Scientist: The target is a PIN domain-containing protein from Terriglobia.

Target sequence: MPGYFLDTSAFAKLYHQEAGSQYVERLVEQKGSTAVVSRLSLVEIESVIAIKVRIGELDAAGQHLSRRRLLADISQGRVRIGPSIDERHYQIARRLLVRYGVAMALRTLDAVQLAVALDLQQAGLISVIVAADKRLCRVAEECACPTIDPGDPRVTTP

Starting binder: RLSREEDVEFLIDLFKKFLKRAKDSNGFDFEDNFEIFVELIEEELEEVSDDEEFEILKELKREIKKALRR

Backbone model:
């Protein structure tokens, strides 16, 4: 059964309708699949929702529903929370930045996300990174981790 | 207006569903994910002023911690 790591850019699509939302929704509801988010994504999702409220894309009712949907997704196992981020992940992230920070413009939070994902891939718990972030996807592919961009029209619908 | 009471019932229902999944699973995300989920639920409930509901959730949290011990 496929294991997916959802970067925050994909994870957020569950909680505000946008390009690719239907793809991610089908993915997490797919029978027998595993969708994992990092503990960093639990922090980042709050920032994404707050931004959408500030810019008027969500109102207070929408924010309330997003939090309830998040809790339901975790409670029912549609989204699983990844492991504690520890020194091993920070060392991997640092090495990724040494290699790709200049060459591919990899940024700090993306490096931490990728470090968690690659660690899970090595453990056999995920096989694909789902991210609407071209830079993150390119670096992941360089690290031999396949990616899916749910915002790509060719991925979500014909 | 029944939305506050419905919100608390919804949160309690989610807590019970998570507890059932936690008791049925010895999987990877069991112990650490339980603590995070409990904290997320408690944060939602901190906006609730009803002491009775707060005590019910403390009791459920204790039951979940008991289920995690092996």
């Amino acid at each position: 059964m496929p294991g997916y790591f959802l970067d925050t850019s994909a994870f957020a699509k569950l909680y505000h309708q946008e390009a690719g939302s239907q793809y991610v929704e089908r993915l997490v509801e797919q029978k027998g699949s595993t969708a994992v988010v990092s503990r960093l994504s639990l922090v980042e999702i709050e920032s994404v929702i707050a931004i959408k409220v500030r810019i008027g894309e969500l109102d207070a009712a929408g924010q309330h529903l997003s939090r309830r949907r998040l809790l339901a997704d975790i409670s029912q196992g549609r989204v699983r929370i990844g492991p504690s981020i520890d020194e091993r992940h920070y060392q991997i992230a640092r090495r990724l930045l040494v290699r790709y920070g200049v060459a591919m413009a990899l940024r700090t939070l993306d490096a931490v996300q990728l470090a968690v994902a690659l660690d899970l891939q090595q453990a056999g718990l995920i096989s694909v990174i789902v991210a609407a972030d071209k830079r993150l996807c390119r670096v992941a592919e360089e690290c031999a981790c396949p990616t899916i961009d749910p915002g790509d029209p060719r991925v979500t619908t014909p | 207006r029944l939305s506050r009471e419905e919100d608390v019932e919804f949160l309690i229902d989610l807590f019970k569903k998570f507890l059932k999944r936690a008791k049925d699973s010895n999987g990877f995300d069991f112990e650490d994910n339980f603590e995070i989920f409990v904290e997320l639920i408690e944060e939602e409930l901190e906006e609730v002023s009803d002491d009775e509901e707060f005590e019910i959730l403390k009791e459920l949290k204790r039951e979940i911690k008991k289920a995690l011990r092996r």

Colleague: Every structure and binding outcome here is computed, and none is measured in an assay.

Scientist: Should I prioritize a binder with D7Q, L14N and R21M?

Colleague: No, predicted binding falls. These substitutions remove a charge from the opening loop, and a leucine and an arginine from helix 1. Neither version has a reliable placement on the target, so contacts cannot explain the loss.

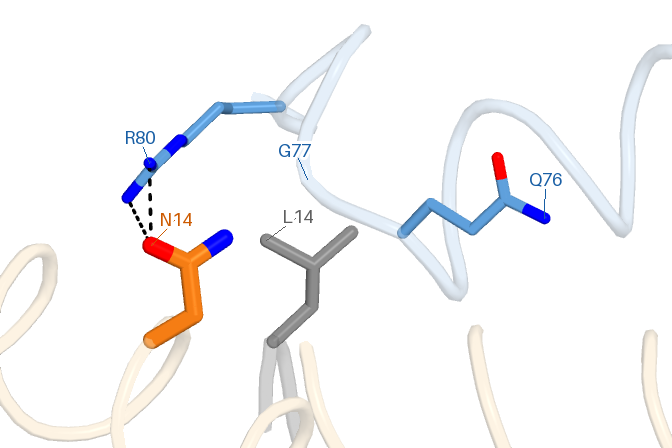
Binder L14N near target Q76, G77 and R80, with the old binder overlaid on the new pose, the old side chain gray, the new orange and target residues blue. Throughout, dashed lines are the polar contacts of just the one model drawn; the text follows the consensus of the predictions, so the two can differ.

Scientist: How does D7E with F28I fare against the parent, our best design so far?

Colleague: About equally, by prediction. Both are loop positions. E7 now rests against target R68 and I28 against target R80, but the parent has no dependable contacts for comparison. We keep the starting design.

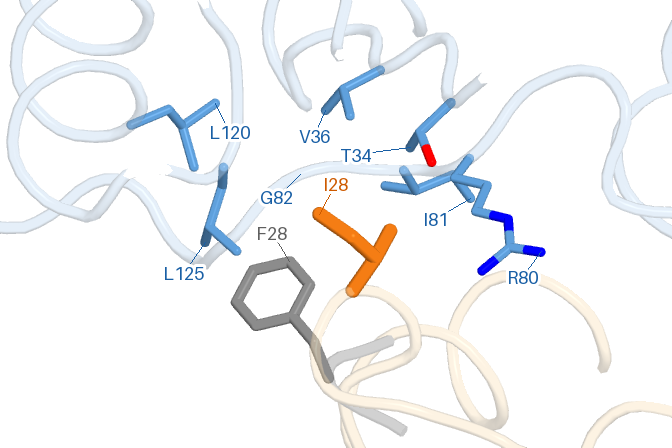
Binder F28I with target T34, V36, R80, I81, L120 and L125.

Scientist: After L11M, L40N and E44Q, does the binder attach better?

Colleague: No, it is predicted to attach less well, and its position remains uncertain. Besides the conservative loop substitution, helix 2 loses a hydrophobic side chain and a charge. Their effects cannot be separated.

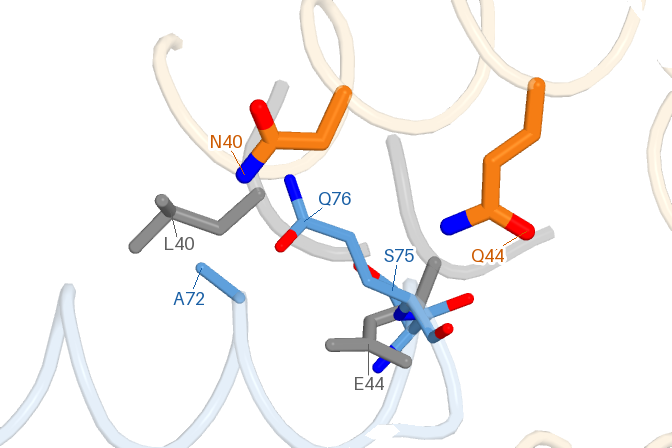
Binder E44Q and L40N near target A72, S75 and Q76, with the old binder overlaid on the new pose.

Scientist: Is N33F with F37N worth making?

Colleague: Deprioritize it; computed binding falls. The pair moves an aromatic ring about one turn along helix 2. That might disturb the helix's hydrophobic face, but there is no trustworthy pose to check.

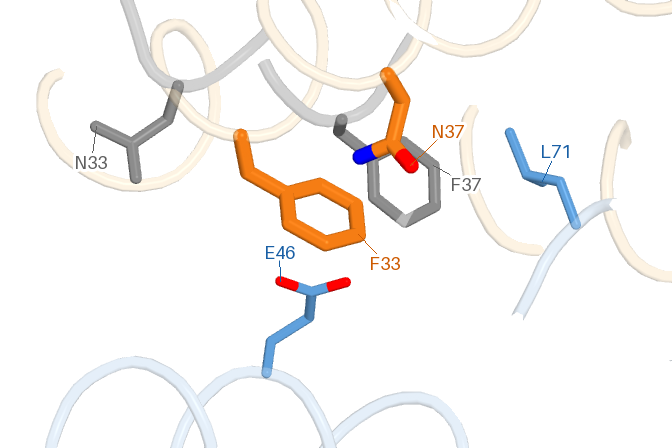
Binder N33F and F37N near target E46 and L71, with the old binder overlaid on the new pose.

Scientist: How does L14F with N33D compare?

Colleague: It fares worse in the prediction. Helix 1 gains bulk and helix 2 a negative charge, and the binder still finds no definite site.

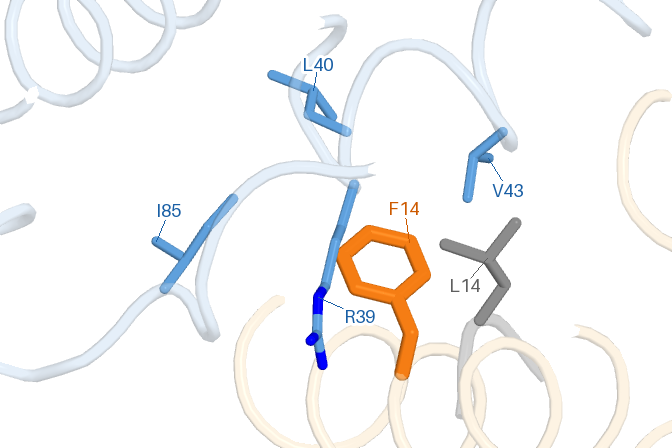
Binder L14F near target R39, L40, V43 and I85, with the old binder overlaid on the new pose.

Scientist: Do L11K and L14F improve attachment?

Colleague: No, modelled attachment weakens, again without a settled pose. L14F is common to this step and the previous one, which makes it a suspect, though here a loop leucine also becomes charged.

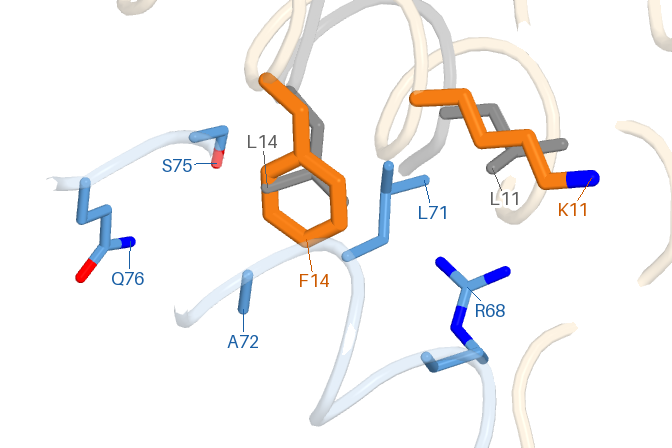
Binder L14F and L11K with target R68, L71, A72, S75 and Q76.

Scientist: Should F28L with N33Y be a priority?

Colleague: No, expected binding drops. The loop loses a ring and helix 2 gains one. The placement is too uncertain to suggest a cause.

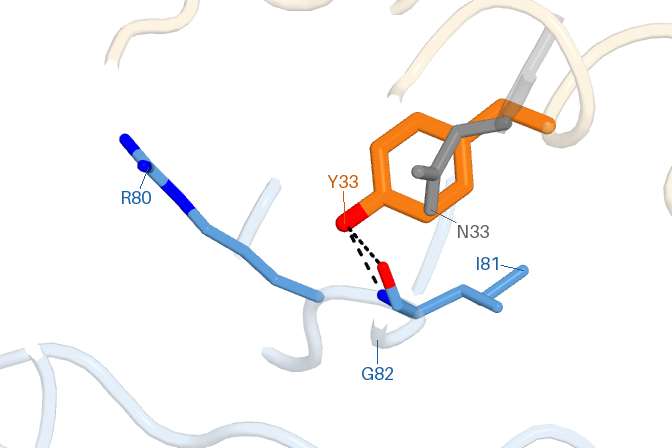
Binder N33Y with target R80, I81 and G82.

Scientist: How do I36Y and L40T fare?

Colleague: Worse, as modelled. On one face of helix 2, position 36 grows while position 40 becomes smaller and more polar. No reliable interface emerges, so the starting design remains the parent.

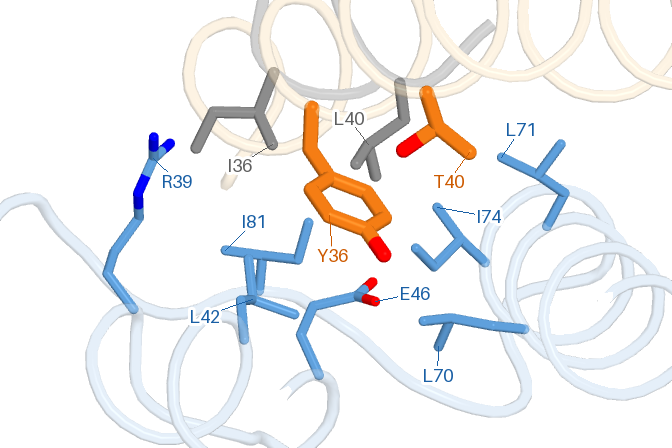
Binder I36Y and L40T with target R39, L42, E46, L70, L71, I74 and I81.

Scientist: Does the binder attach better after L11N and K17N?

Colleague: Yes, it is predicted to, and this becomes the parent. There is now a pose to interpret, but N11 in the loop only grazes target Q76, and N17 in helix 1 makes no lasting contact. These contacts don't explain the gain; the substitutions may act through the binder's own shape.

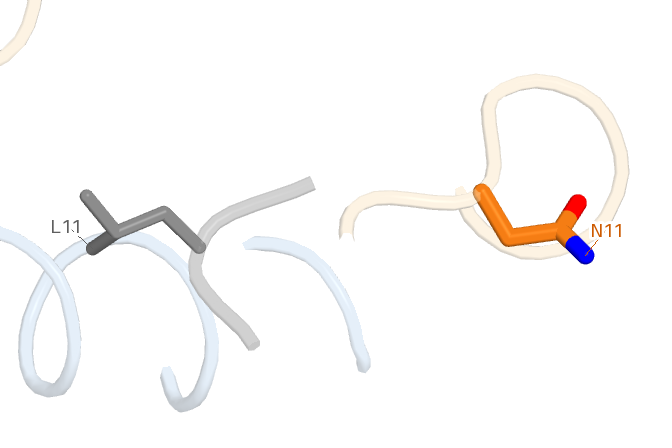
Binder L11N, with the old binder overlaid on the new pose and no target residue close enough to draw.

Scientist: Would you prioritize G27K with I36A?

Colleague: Yes, predicted binding rises greatly, and both carry forward. Loop residue G27 only brushes target L125, whereas K27 lies against it, plausibly using the hydrocarbon stretch of lysine. In helix 2, I36 leans on target R39, while the smaller A36 meets target I81.

Binder D32 gains a salt bridge and a backbone hydrogen bond with target R39, and binder F18 settles against target R80. Hydrogen bonds are lost from binder S25, N33 and E44 to target R80, R39 and H64, respectively. Shrinking position 36 may let the acid reach the arginine, but neither substitution is tested alone.

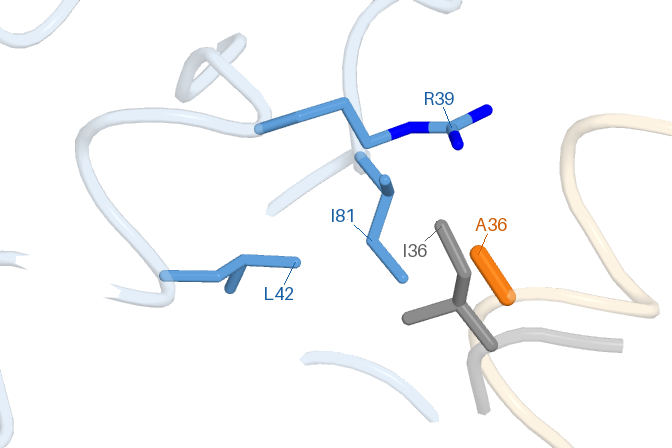
Binder I36A with target R39, L42 and I81.

Scientist: How does F30A with L40M compare with that parent?

Colleague: Far worse, by prediction. Both are in helix 2. L40 touches target L42, and M40 also reaches target L70, L71 and I74, yet binder F18 loses contact with target S75. Position 30 has no steady target contact either way, so its ring may support the binder's fold.

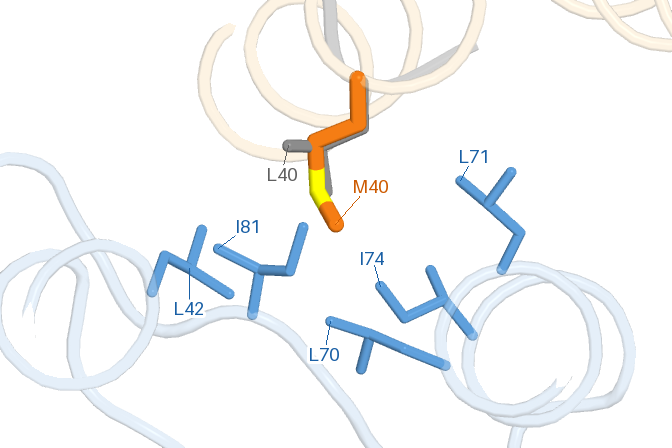
Binder L40M with target L42, L70, L71, I74 and I81.

Scientist: Is attachment better with F15L and N33Q?

Colleague: No, it is computed to be much weaker. In helix 1, F15 sits against target S75, which L15 hardly reaches. N33 hydrogen-bonds to the backbone of target I81, while Q33 just rests against that residue. Binder F28 also leaves target R80, although binder E44 regains its hydrogen bond to target H64. Losing the ring or the backbone bond could each matter.

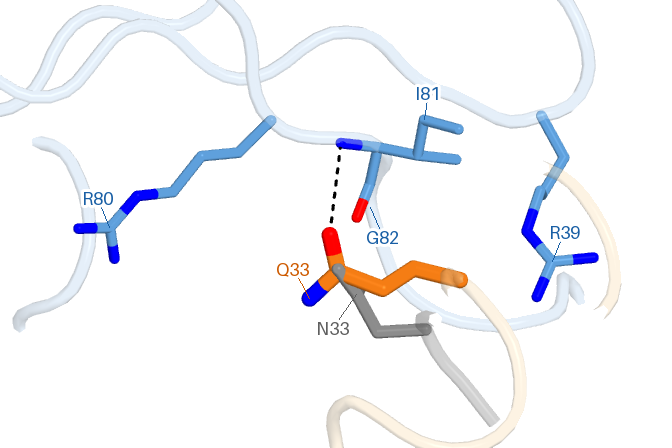
Binder N33Q with target R39, R80, I81 and G82.

Scientist: Should I put N11L with L40M forward?

Colleague: No, predicted binding falls sharply. M40 again spreads over the hydrophobic patch, but the pose shifts. The restored L11 skims target L71 instead of Q76. Binder V8 loses target R68, which now forms a salt bridge with binder D7, and binder L14 replaces F10 against target L71 and A72. N11 may help keep the opening loop in register.

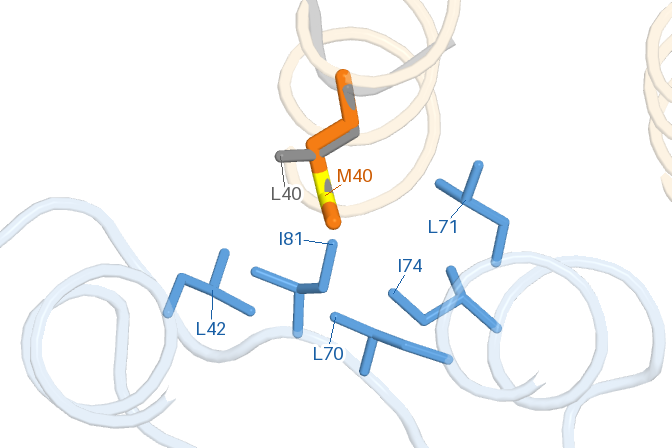
Binder L40M with target L42, L70, L71, I74 and I81.

Scientist: How do S25E, N33Q and R62E fare together?

Colleague: Better in the prediction, making this the new parent. In helix 1, S25 has no steady contact, but E25 forms a salt bridge with target R80. Q33 gives up the backbone bond to target I81, stays against that residue and hydrogen-bonds to R80 too. Position 62, in helix 3, makes no lasting contact before or after.

An acid and an amide both suit arginine, which may explain the gain, though the credit is shared. Since N33Q appears here as well, F15L looks the likelier cause of the earlier drop.

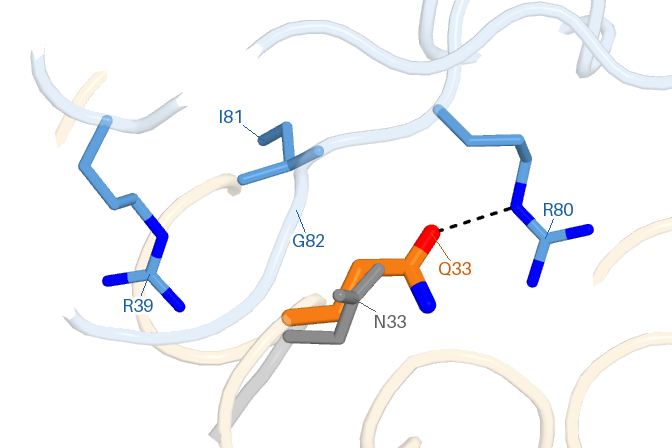
Binder N33Q with target R39, R80, I81 and G82.

Scientist: Does L40M with I56V make it attach better?

Colleague: No, predicted attachment is about as before, so the parent stays. M40 adds target L70, L71 and I74 to the L42 contact, while position 56 in helix 3 stays clear of the target. Methionine seems tolerated here, but touching more residues brings no evident benefit.

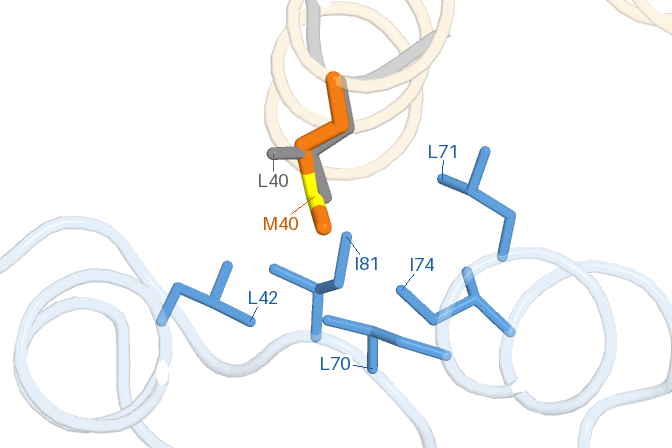
Binder L40M with target L42, L70, L71, I74 and I81.

Scientist: Should I prioritize F30A, L40M and K65E?

Colleague: No, computed binding falls steeply. M40 makes the same wider contacts, and neither position 30 nor position 65 in helix 3 engages the target before or after. Both steps with F30A fare far worse, while L40M can be tolerated. That points to a structural role for F30, though it is never substituted alone.

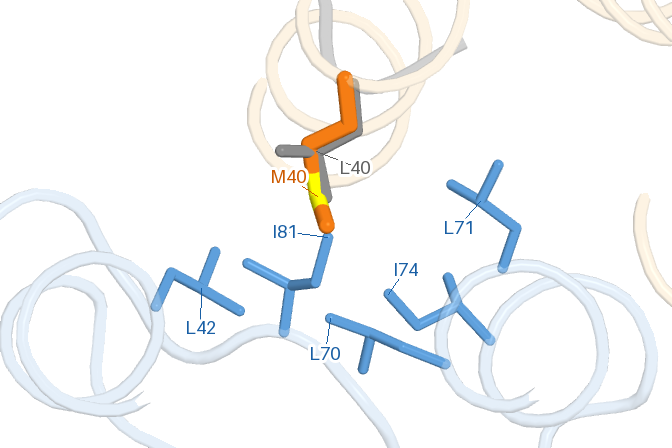
Binder L40M with target L42, L70, L71, I74 and I81.

Scientist: Which design is best overall?

Colleague: The one carrying L11N, K17N, S25E, G27K, N33Q, I36A and R62E. It is predicted to bind far better than the start, with a confidently modelled interface.

Final binder: RLSREEDVEFNIDLFKNFLKRAKDENKFDFEDQFEAFVELIEEELEEVSDDEEFEILKELKEEIKKALRR

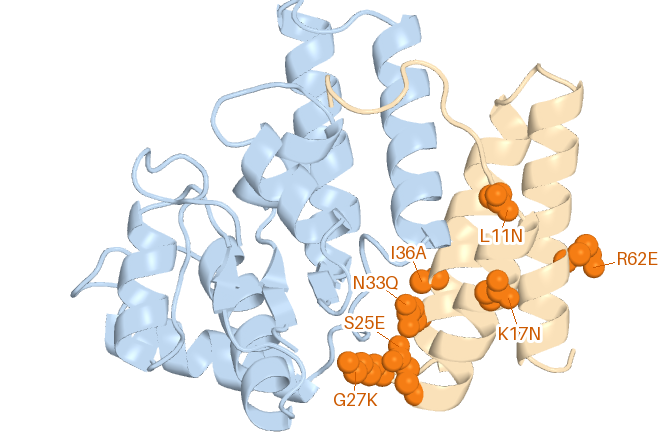
The final complex, with the target pale blue, the binder pale orange and side chains that differ from the start as orange spheres.

Scientist: What does this target want from a binder?

Colleague: The predictions favor acids facing its arginines. Binder E25 pairs with target R80, D32 with R39, E47 with R67 and E53 with R68. Binder D32 also hydrogen-bonds to target S84, and Q33 to target R80. Binder R4 supplies the opposite charge for target E29 and D73, although it sits near the positive R78.

They also favor aromatic and hydrophobic side chains between those charges. Binder F10 covers target L71 and A72, F15 and F18 meet the region around S75, and F37 lies against L71, I74 and S75. Binder F28 contacts target T34, V36, R80, L120 and L125, with binder K27 alongside L125. A small residue at binder position 36 suits target I81, and leucine at 40 is enough for target L42.

The predictions argue against shrinking binder F15 or F30, restoring leucine at 11, or assuming that extra contacts mean tighter binding. Because every step combines substitutions, these single-position preferences remain inferences.